The target is heat shock protein HslJ from Sinobacterium, or possibly one domain of it.

Target sequence: MKKILLAALIASTAACSQLNGVTDMMSSDSLVGKWDISSINNEAVNEDSKAYIEFGKDGKVHGNSSCNNFTGGFDIAKMGLDFGPIAGTRKLCDNAANLQETKLLQALPKVSDYGIEDGGLVLKDAEGNTLVKAQRQ

Starting minibinder: GEEEEDEEEFEFLEKVLEKAIEEIKKNGDKDLEVYGPAYDEYGYVYVLDPKTQKKYKINYKEYLQ

Modelled complex:
């Protein structure tokens, strides 16, 4: 004698009660703007330095090392800060400006995080070491 | 003024950067160099790839056409 068992389909509706995630990690407004660089690797910039870095809403970064202009991309989507490739000119300035430029361009590729406190920007490596400090212009 | 001159240079550097990224993608890690005299022609432009630490020099004259 055959008995047909009706299998009840368990409709598992995983109701996602989570709010739709937004790009809150992409708070470009706090980083966006022009920042006058005050130190590189915990060493003060040259007394007459005009070095700066400017983050745009379009994901582009522009800056000057006090000698050469540079530009690139940046990304903050992963709770940090990563620079893409950086293009810049290669004119020669005085020795102090050239040395400062070298220190800055060696520091930027190591950046993986940032912090903003009281109008001050700190760019950090993956270990939390300070690479660049700047003040909002 | 000085800000207008910087803006033009940044636009130039962005064009060079865009072309450099295209070349890197097409040719893998082929080294690219921008050649030309310093200061008077913007003949020198470099591109630093932060992941590999490689420096690429771009011949910007190829991008002025």
């Amino acid at each position: 004698m055959k008995k047909i068992l009706l299998a009840a389909l368990i409709a598992s509706t995983a109701a996602c009660s989570q709010l739709n995630g937004v790009t809150d990690m992409m708070s470009s407004d706090s980083l966006v703007g022009k920042w006058d660089i005050s130190s590189i690797n915990n060493e003060a910039v040259n007394e007459d330095s005009k070095a700066y870095i400017e983050f745009g809403k379009d994901g582009k970064v522009h800056g000057n090392s006090s000698c050469n202009n540079f530009t690139g991309g940046f990304d903050i989507a992963k709770m940090g800060l990563d620079f893409g490739p950086i293009a810049g000119t290669r004119k020669l300035c005085d020795n102090a400006a050239n040395l400062q430029e070298t220190k800055l361009l060696q520091a930027l590729p190591k950046v993986s995080d940032y912090g903003i406190e009281d109008g001050g920007l700190v760019l950090k490596d993956a270990e939390g070491n300070t690479l660049v400090k700047a003040q909002r212009q | 003024g000085e800000e207008e001159e910087d803006e033009e240079e940044f636009e130039f550097l962005e064009k060079v950067l865009e072309k450099a990224i295209e070349e890197i993608k097409k040719n893998g890690d082929k080294d690219l160099e921008v050649y030309g005299p310093a200061y008077d022609e913007y003949g020198y432009v470099y591109v630093l790839d932060p992941k590999t630490q490689k420096k690429y020099k771009i011949n910007y004259k190829e991008y002025l056409q």

Every structure here is computed, and every verdict on binding is a prediction drawn from those structures, not a measurement.

## Round 1: Positions 2, 21 and 37

Q: After Glu2Leu/Ile21Thr/Pro37Ala, does the binder hold the target more or less avidly?

A: More avidly, the prediction says, and this becomes the incumbent. The starting design has no reliable placement on the target. Now helix residue Leu2 grazes the target's Tyr52, Glu54 and His62, while Thr21 in the helix and Ala37 in the first strand make no lasting contact. Removing a proline may help that strand form, but no single mutation can take the credit.

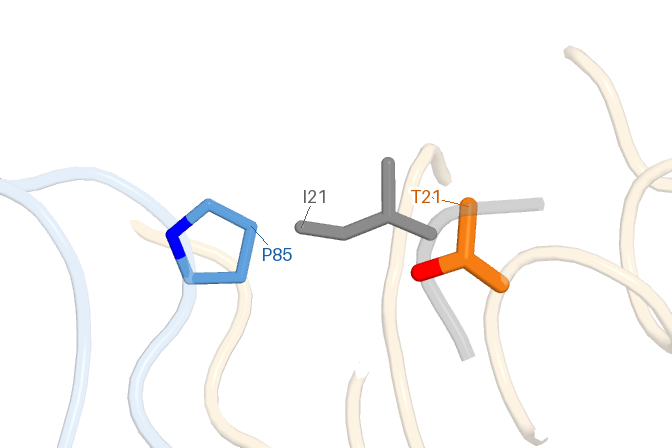
Ile21Thr near the target's Pro85, with the old side chain gray, the new one orange and target residues blue. Dashes in these pictures mark polar contacts in a single prediction; some don't hold up in repeat predictions, and the text doesn't count them.

## Round 2: Position 9

Q: Is Glu9Leu, in the helix, favourable or unfavourable for binding?

A: Unfavourable, as modelled. Glu9 hydrogen-bonds to the target's Asn69 and rests against both it and Thr89. Leucine's side chain cannot make that bond, which may be why the binder no longer docks convincingly.

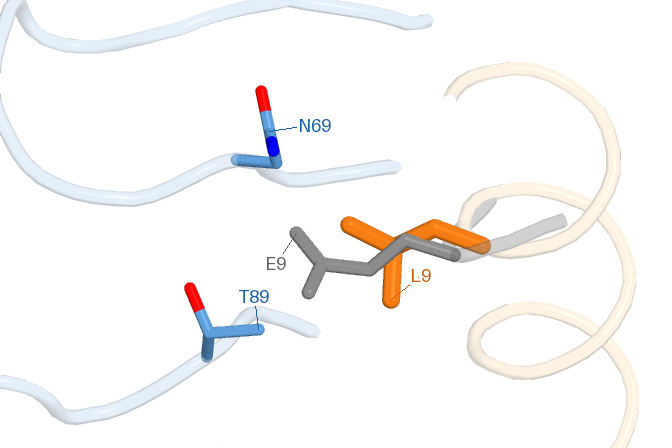
Glu9Leu with the target's Asn69 and Thr89.

## Round 3: Position 14

Q: Is Glu14Gln, further along the helix, bad news for binding?

A: Yes, predicted binding suffers. Glu14 forms a salt bridge with the target's Lys60, hydrogen-bonds to its His62 and touches its Thr71. With glutamine, the placement becomes uncertain. The shape is similar, so the missing negative charge is the likely cause.

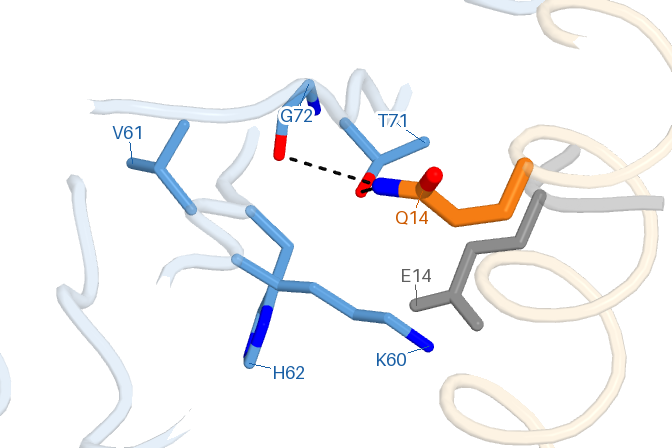
Glu14Gln with the target's Lys60, His62 and Thr71.

## Round 4: Positions 10, 46 and 53

Q: Suppose Phe10Val/Tyr46Trp/Gln53Lys were introduced. What would happen to binding?

A: It is predicted to weaken greatly, with no dependable docking left. In the incumbent, helix residue Phe10 lies against the target's His62, Gly63, Asn69 and Phe70. Tyr46, in the second strand, bonds backbone to backbone with the target's Gly88 and contacts Thr89, Arg90 and Leu105. Gln53, in the third, only skims the surface. Shrinking one aromatic or enlarging the other could spoil the fit, but we cannot separate the effects.

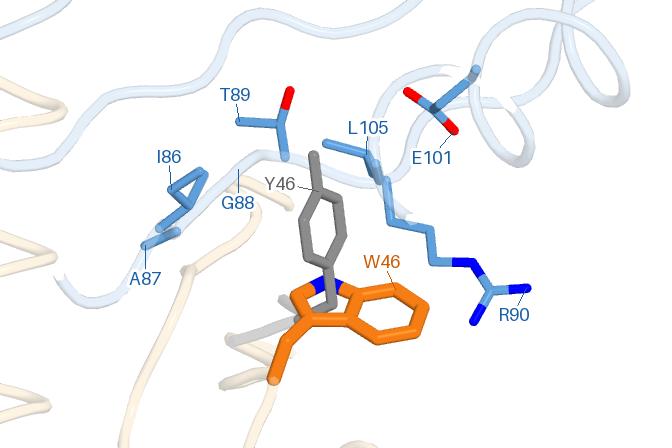
Tyr46Trp laid onto the earlier design's pose, with target residues including Gly88, Thr89, Arg90 and Leu105.

## Round 5: Position 36

Q: What is the effect of Gly36Thr, in the first strand?

A: Positive, by prediction, and it is carried forward. Gly36 has no persistent contact, and Thr36 only brushes the target's Ile86, Leu105 and Pro109. However, the binder shifts. Its Tyr35 and Ala37 gain backbone hydrogen bonds to the target's Ile86, and its Val34 meets the target's Pro109. Binder Tyr42 leaves target Leu92, and binder Tyr46 leaves target Gly88. Threonine favours extended backbones, so it plausibly readies this strand to pair with the target's.

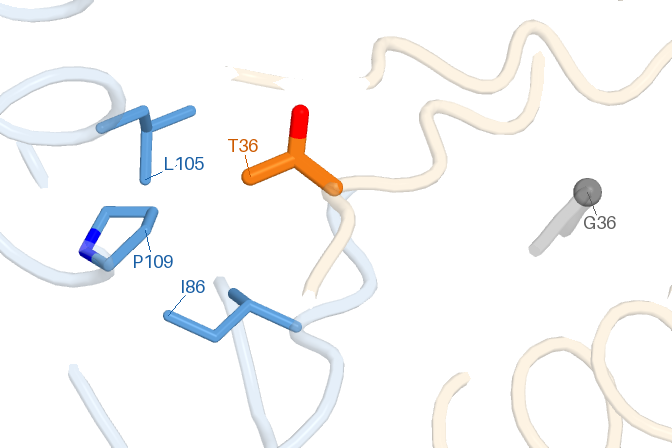
Gly36Thr, with the old binder laid onto the new pose beside the target's Ile86, Leu105 and Pro109.

## Round 6: Position 40

Q: What would you expect from Asp40Glu, in the same strand?

A: Expect much weaker binding. Asp40 sits against the target's Arg90, and with glutamate no trustworthy pose emerges. Charge is preserved, so the extra length or a different backbone preference may matter, though the contacts do not settle it.

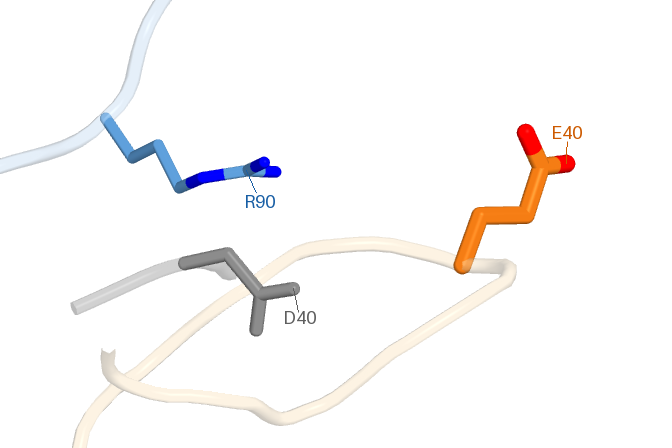
Asp40Glu laid onto the earlier design's pose, with the target's Arg90.

## Round 7: Position 14

Q: After Glu14Ala, does the binder hold on more or less avidly?

A: Less avidly, in the model. The salt bridge to the target's Lys60 disappears, and alanine scarcely reaches its Thr71. Binder Leu2 settles against the target's His62, apparently without compensating. Both neutral replacements at position 14 fare worse, strengthening the case for the charge.

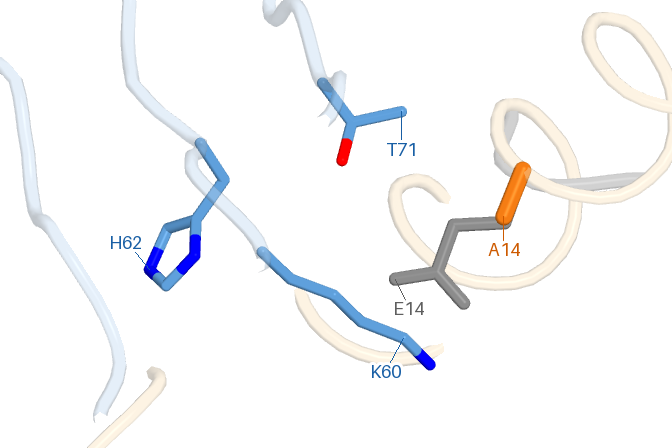
Glu14Ala with the target's Lys60, His62 and Thr71.

## Round 8: Position 38

Q: Is Ala38Leu, in the first strand, favourable or unfavourable?

A: Favourable, as computed, giving a new incumbent. Ala38 touches only the target's Arg90, whereas leucine also reaches Gly88 and Leu105. The larger hydrophobic side chain probably fills space that alanine leaves empty. Meanwhile, binder Leu13 trades the target's Phe70 and Thr71 for Ala87.

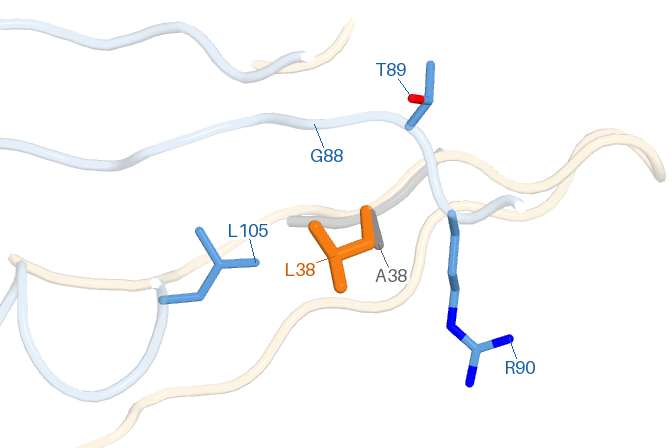
Ala38Leu with the target's Gly88, Thr89, Arg90 and Leu105.

## Round 9: Positions 4, 10 and 13

Q: Is the helix combination Glu4Val/Phe10Asn/Leu13His bad news for binding?

A: Yes, predicted binding falls sharply. Position 4 makes no steady contact either way. Asn10 keeps the target's His62 and gains Thr71, but loses Asn69 and Phe70. His13 retains most of leucine's partners, exchanging the target's Thr89 for Phe70 and Thr71. Binder Tyr39 gains packing while Asp40 loses it. Contacts remain plentiful, so the trouble may be burying polar groups where hydrophobic ones sat, although no mutation is isolated.

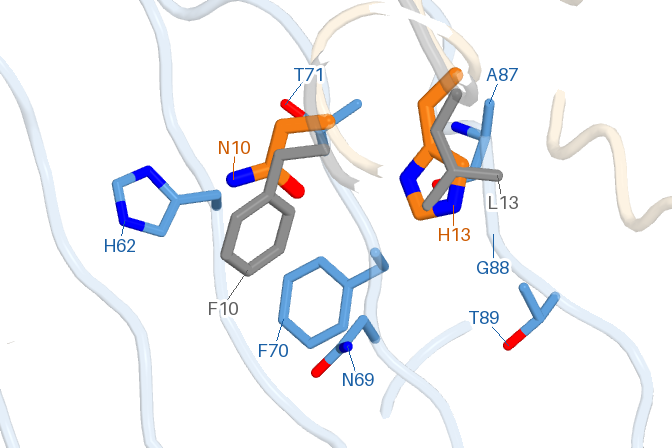
Leu13His and Phe10Asn with target residues including His62, Asn69, Phe70 and Gly88.

## Round 10: Position 39

Q: Suppose Tyr39Leu were introduced into the first strand. What would happen?

A: Little change is predicted, and the incumbent stays. Tyrosine and leucine make the same backbone hydrogen bonds to the target's Gly88 and Arg90, so the aromatic ring appears dispensable.

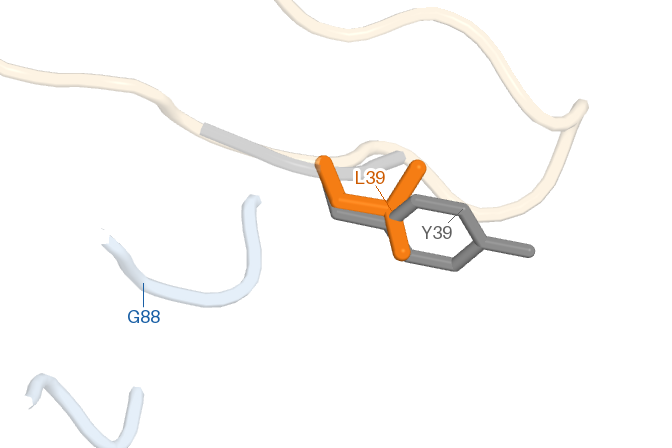
Tyr39Leu with the target's Gly88.

## Round 11: Positions 35 and 39

Q: What is the effect of Tyr35Gln/Tyr39Leu?

A: Positive, the model suggests, and both mutations are kept. Both strand positions retain their backbone bonds, while position 35 moves its packing from the target's Pro85 to Pro109. Binder Val34 takes over Pro85, and binder Phe10 and Glu41 gain the target's Thr71 and Lys91, respectively. The helix gives up some contact with the target's Ala87 and Thr89. Since Tyr39Leu alone looks neutral, Tyr35Gln is the likely contributor, perhaps in concert with it.

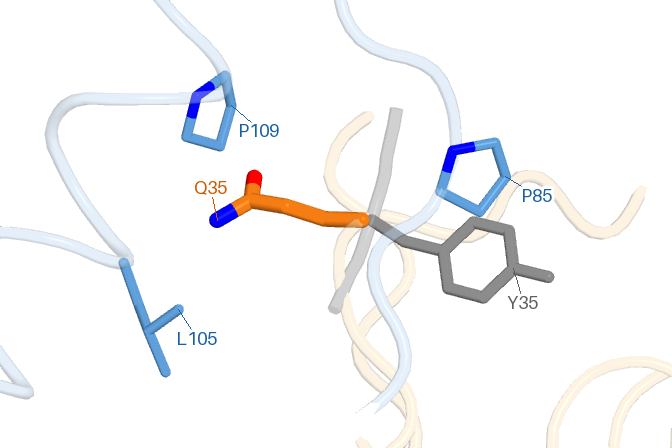
Tyr35Gln with the target's Pro85, Leu105 and Pro109.

## Round 12: Positions 35 and 39

Q: What would you expect from Gln35Lys/Leu39Ile?

A: Expect far weaker binding. The backbone bonds survive and Ile39 adds contact with the target's Thr89, but Lys35 loses the target's Pro109. Binder Val34 and Glu41 also lose their new partners, while the helix regains the target's Ala87 and Thr89. Much of the previous rearrangement is undone, and either mutation could be responsible.

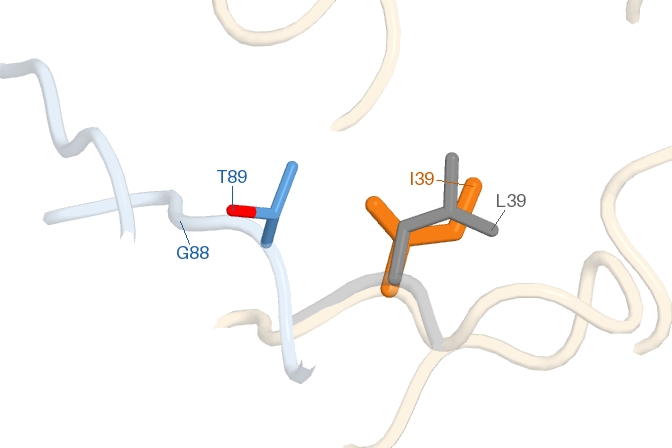
Leu39Ile with the target's Gly88 and Thr89.

## Round 13: Positions 10, 14 and 34

Q: After Phe10Met/Glu14Arg/Val34Asp, does the binder hold on more or less avidly?

A: Far less avidly, by prediction, and the docking becomes unreliable. Phe10's ring is removed from the target's His62, Asn69, Phe70 and Thr71. Arginine replaces the acid facing the target's Lys60, and aspartate replaces the hydrophobic loop residue on its Pro85. Each is a plausible liability, but their shares are unknown.

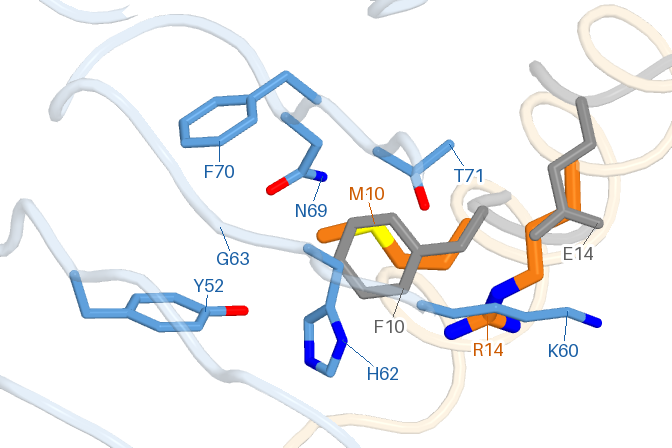
Phe10Met and Glu14Arg with target residues including Lys60, His62, Asn69 and Phe70.

## Round 14: Position 37

Q: Is Ala37Gly, in the first strand, favourable or unfavourable?

A: Strongly unfavourable, as modelled. Glycine keeps alanine's backbone bonds to the target's Ile86 and Gly88. Binder Leu13 and Glu14 even gain the target's Thr71, though Glu41 leaves the target's Lys91. These contacts hardly explain so large a drop. Glycine's flexibility may make the strand costlier to hold in place.

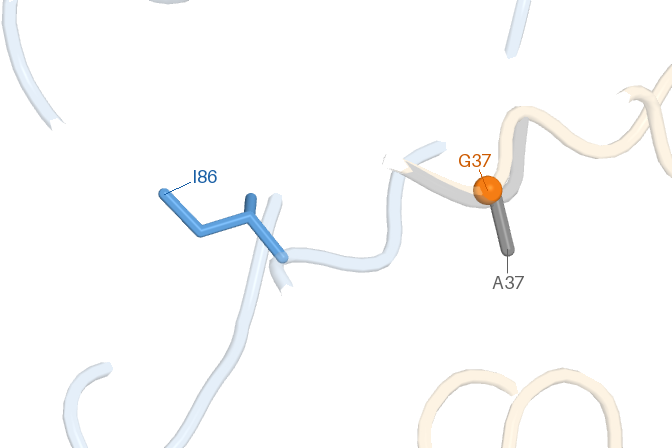
Ala37Gly with the target's Ile86.

## Round 15: Positions 23 and 50

Q: Is Glu23Leu/Pro50Lys bad news for binding?

A: No, predicted binding rises, and this becomes the incumbent. Helix position 23 has no stable target contact before or after. In a loop, Lys50 lightly touches the target's Phe83 and Pro109, where proline had no regular partner. So little contact leaves the gain unexplained, and an effect on the binder's own fold is possible.

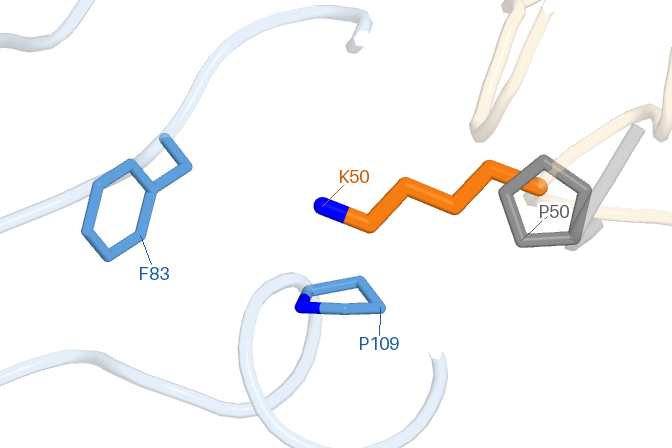
Pro50Lys, with the old binder laid onto the new pose beside the target's Phe83 and Pro109.

## Round 16: Position 37

Q: Suppose Ala37Pro were introduced. What would happen to binding?

A: It is predicted to weaken drastically, leaving no credible pose. Ala37 bonds through its backbone to the target's Ile86 and Gly88, and proline lacks the amide hydrogen needed for such pairing. In hindsight, Pro37Ala probably contributes to the gain in round 1.

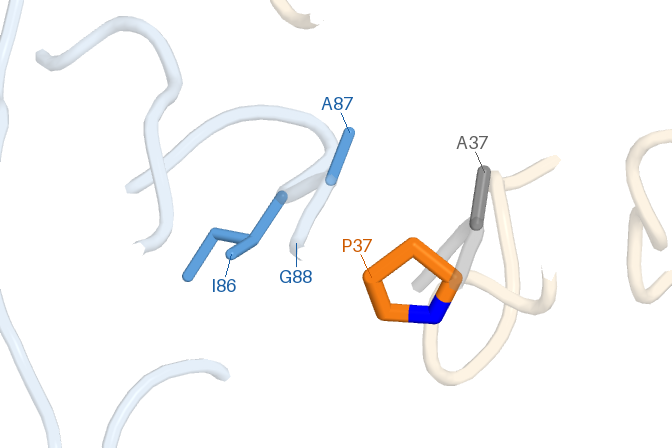
Ala37Pro with the target's Ile86, Ala87 and Gly88.

## What the target wants

The best design comes from round 15, with a confidently modelled interface and far better predicted binding than the start.

Final sequence: GLEEEDEEEFEFLEKVLEKATELIKKNGDKDLEVQTALLDEYGYVYVLDKKTQKKYKINYKEYLQ

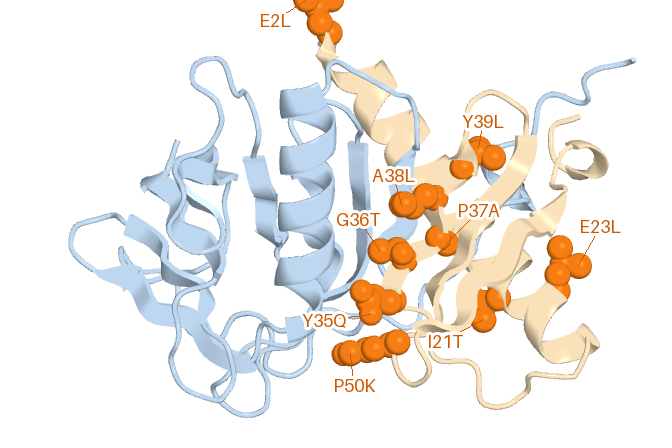
The final complex, with the target pale blue, the binder pale orange and side chains that differ from the start as orange spheres.

The predictions favour a binder strand that pairs with the target's Ile86, Gly88 and Arg90, through the backbones of Gln35, Ala37 and Leu39. They prefer threonine to glycine at binder position 36, alanine at 37, and hydrophobic leucine at 38, reaching the target's Leu105. Glutamine suits position 35, beside the target's Pro109, while 39 accepts tyrosine or leucine. Around this strand, binder Val34, Glu41 and Tyr46 rest on the target's Pro85, Lys91 and Arg90, respectively.

On the binder's helix, they favour an acidic Glu14 facing the target's Lys60, and hydrogen bonding to the target's Asn69 from Glu9, joined by the untested Asp6. Aromatic Phe10 covers the target's His62 and Asn69 to Thr71, while binder Leu13 lies on target Gly88 and Thr89, and binder Leu17 on target Pro85. Keeping positions 10 and 13 hydrophobic looks prudent, though they change only in combinations.

The predictions argue against glycine or proline at binder position 37, glutamate in place of Asp40, leucine at 9, and removing the negative charge at 14.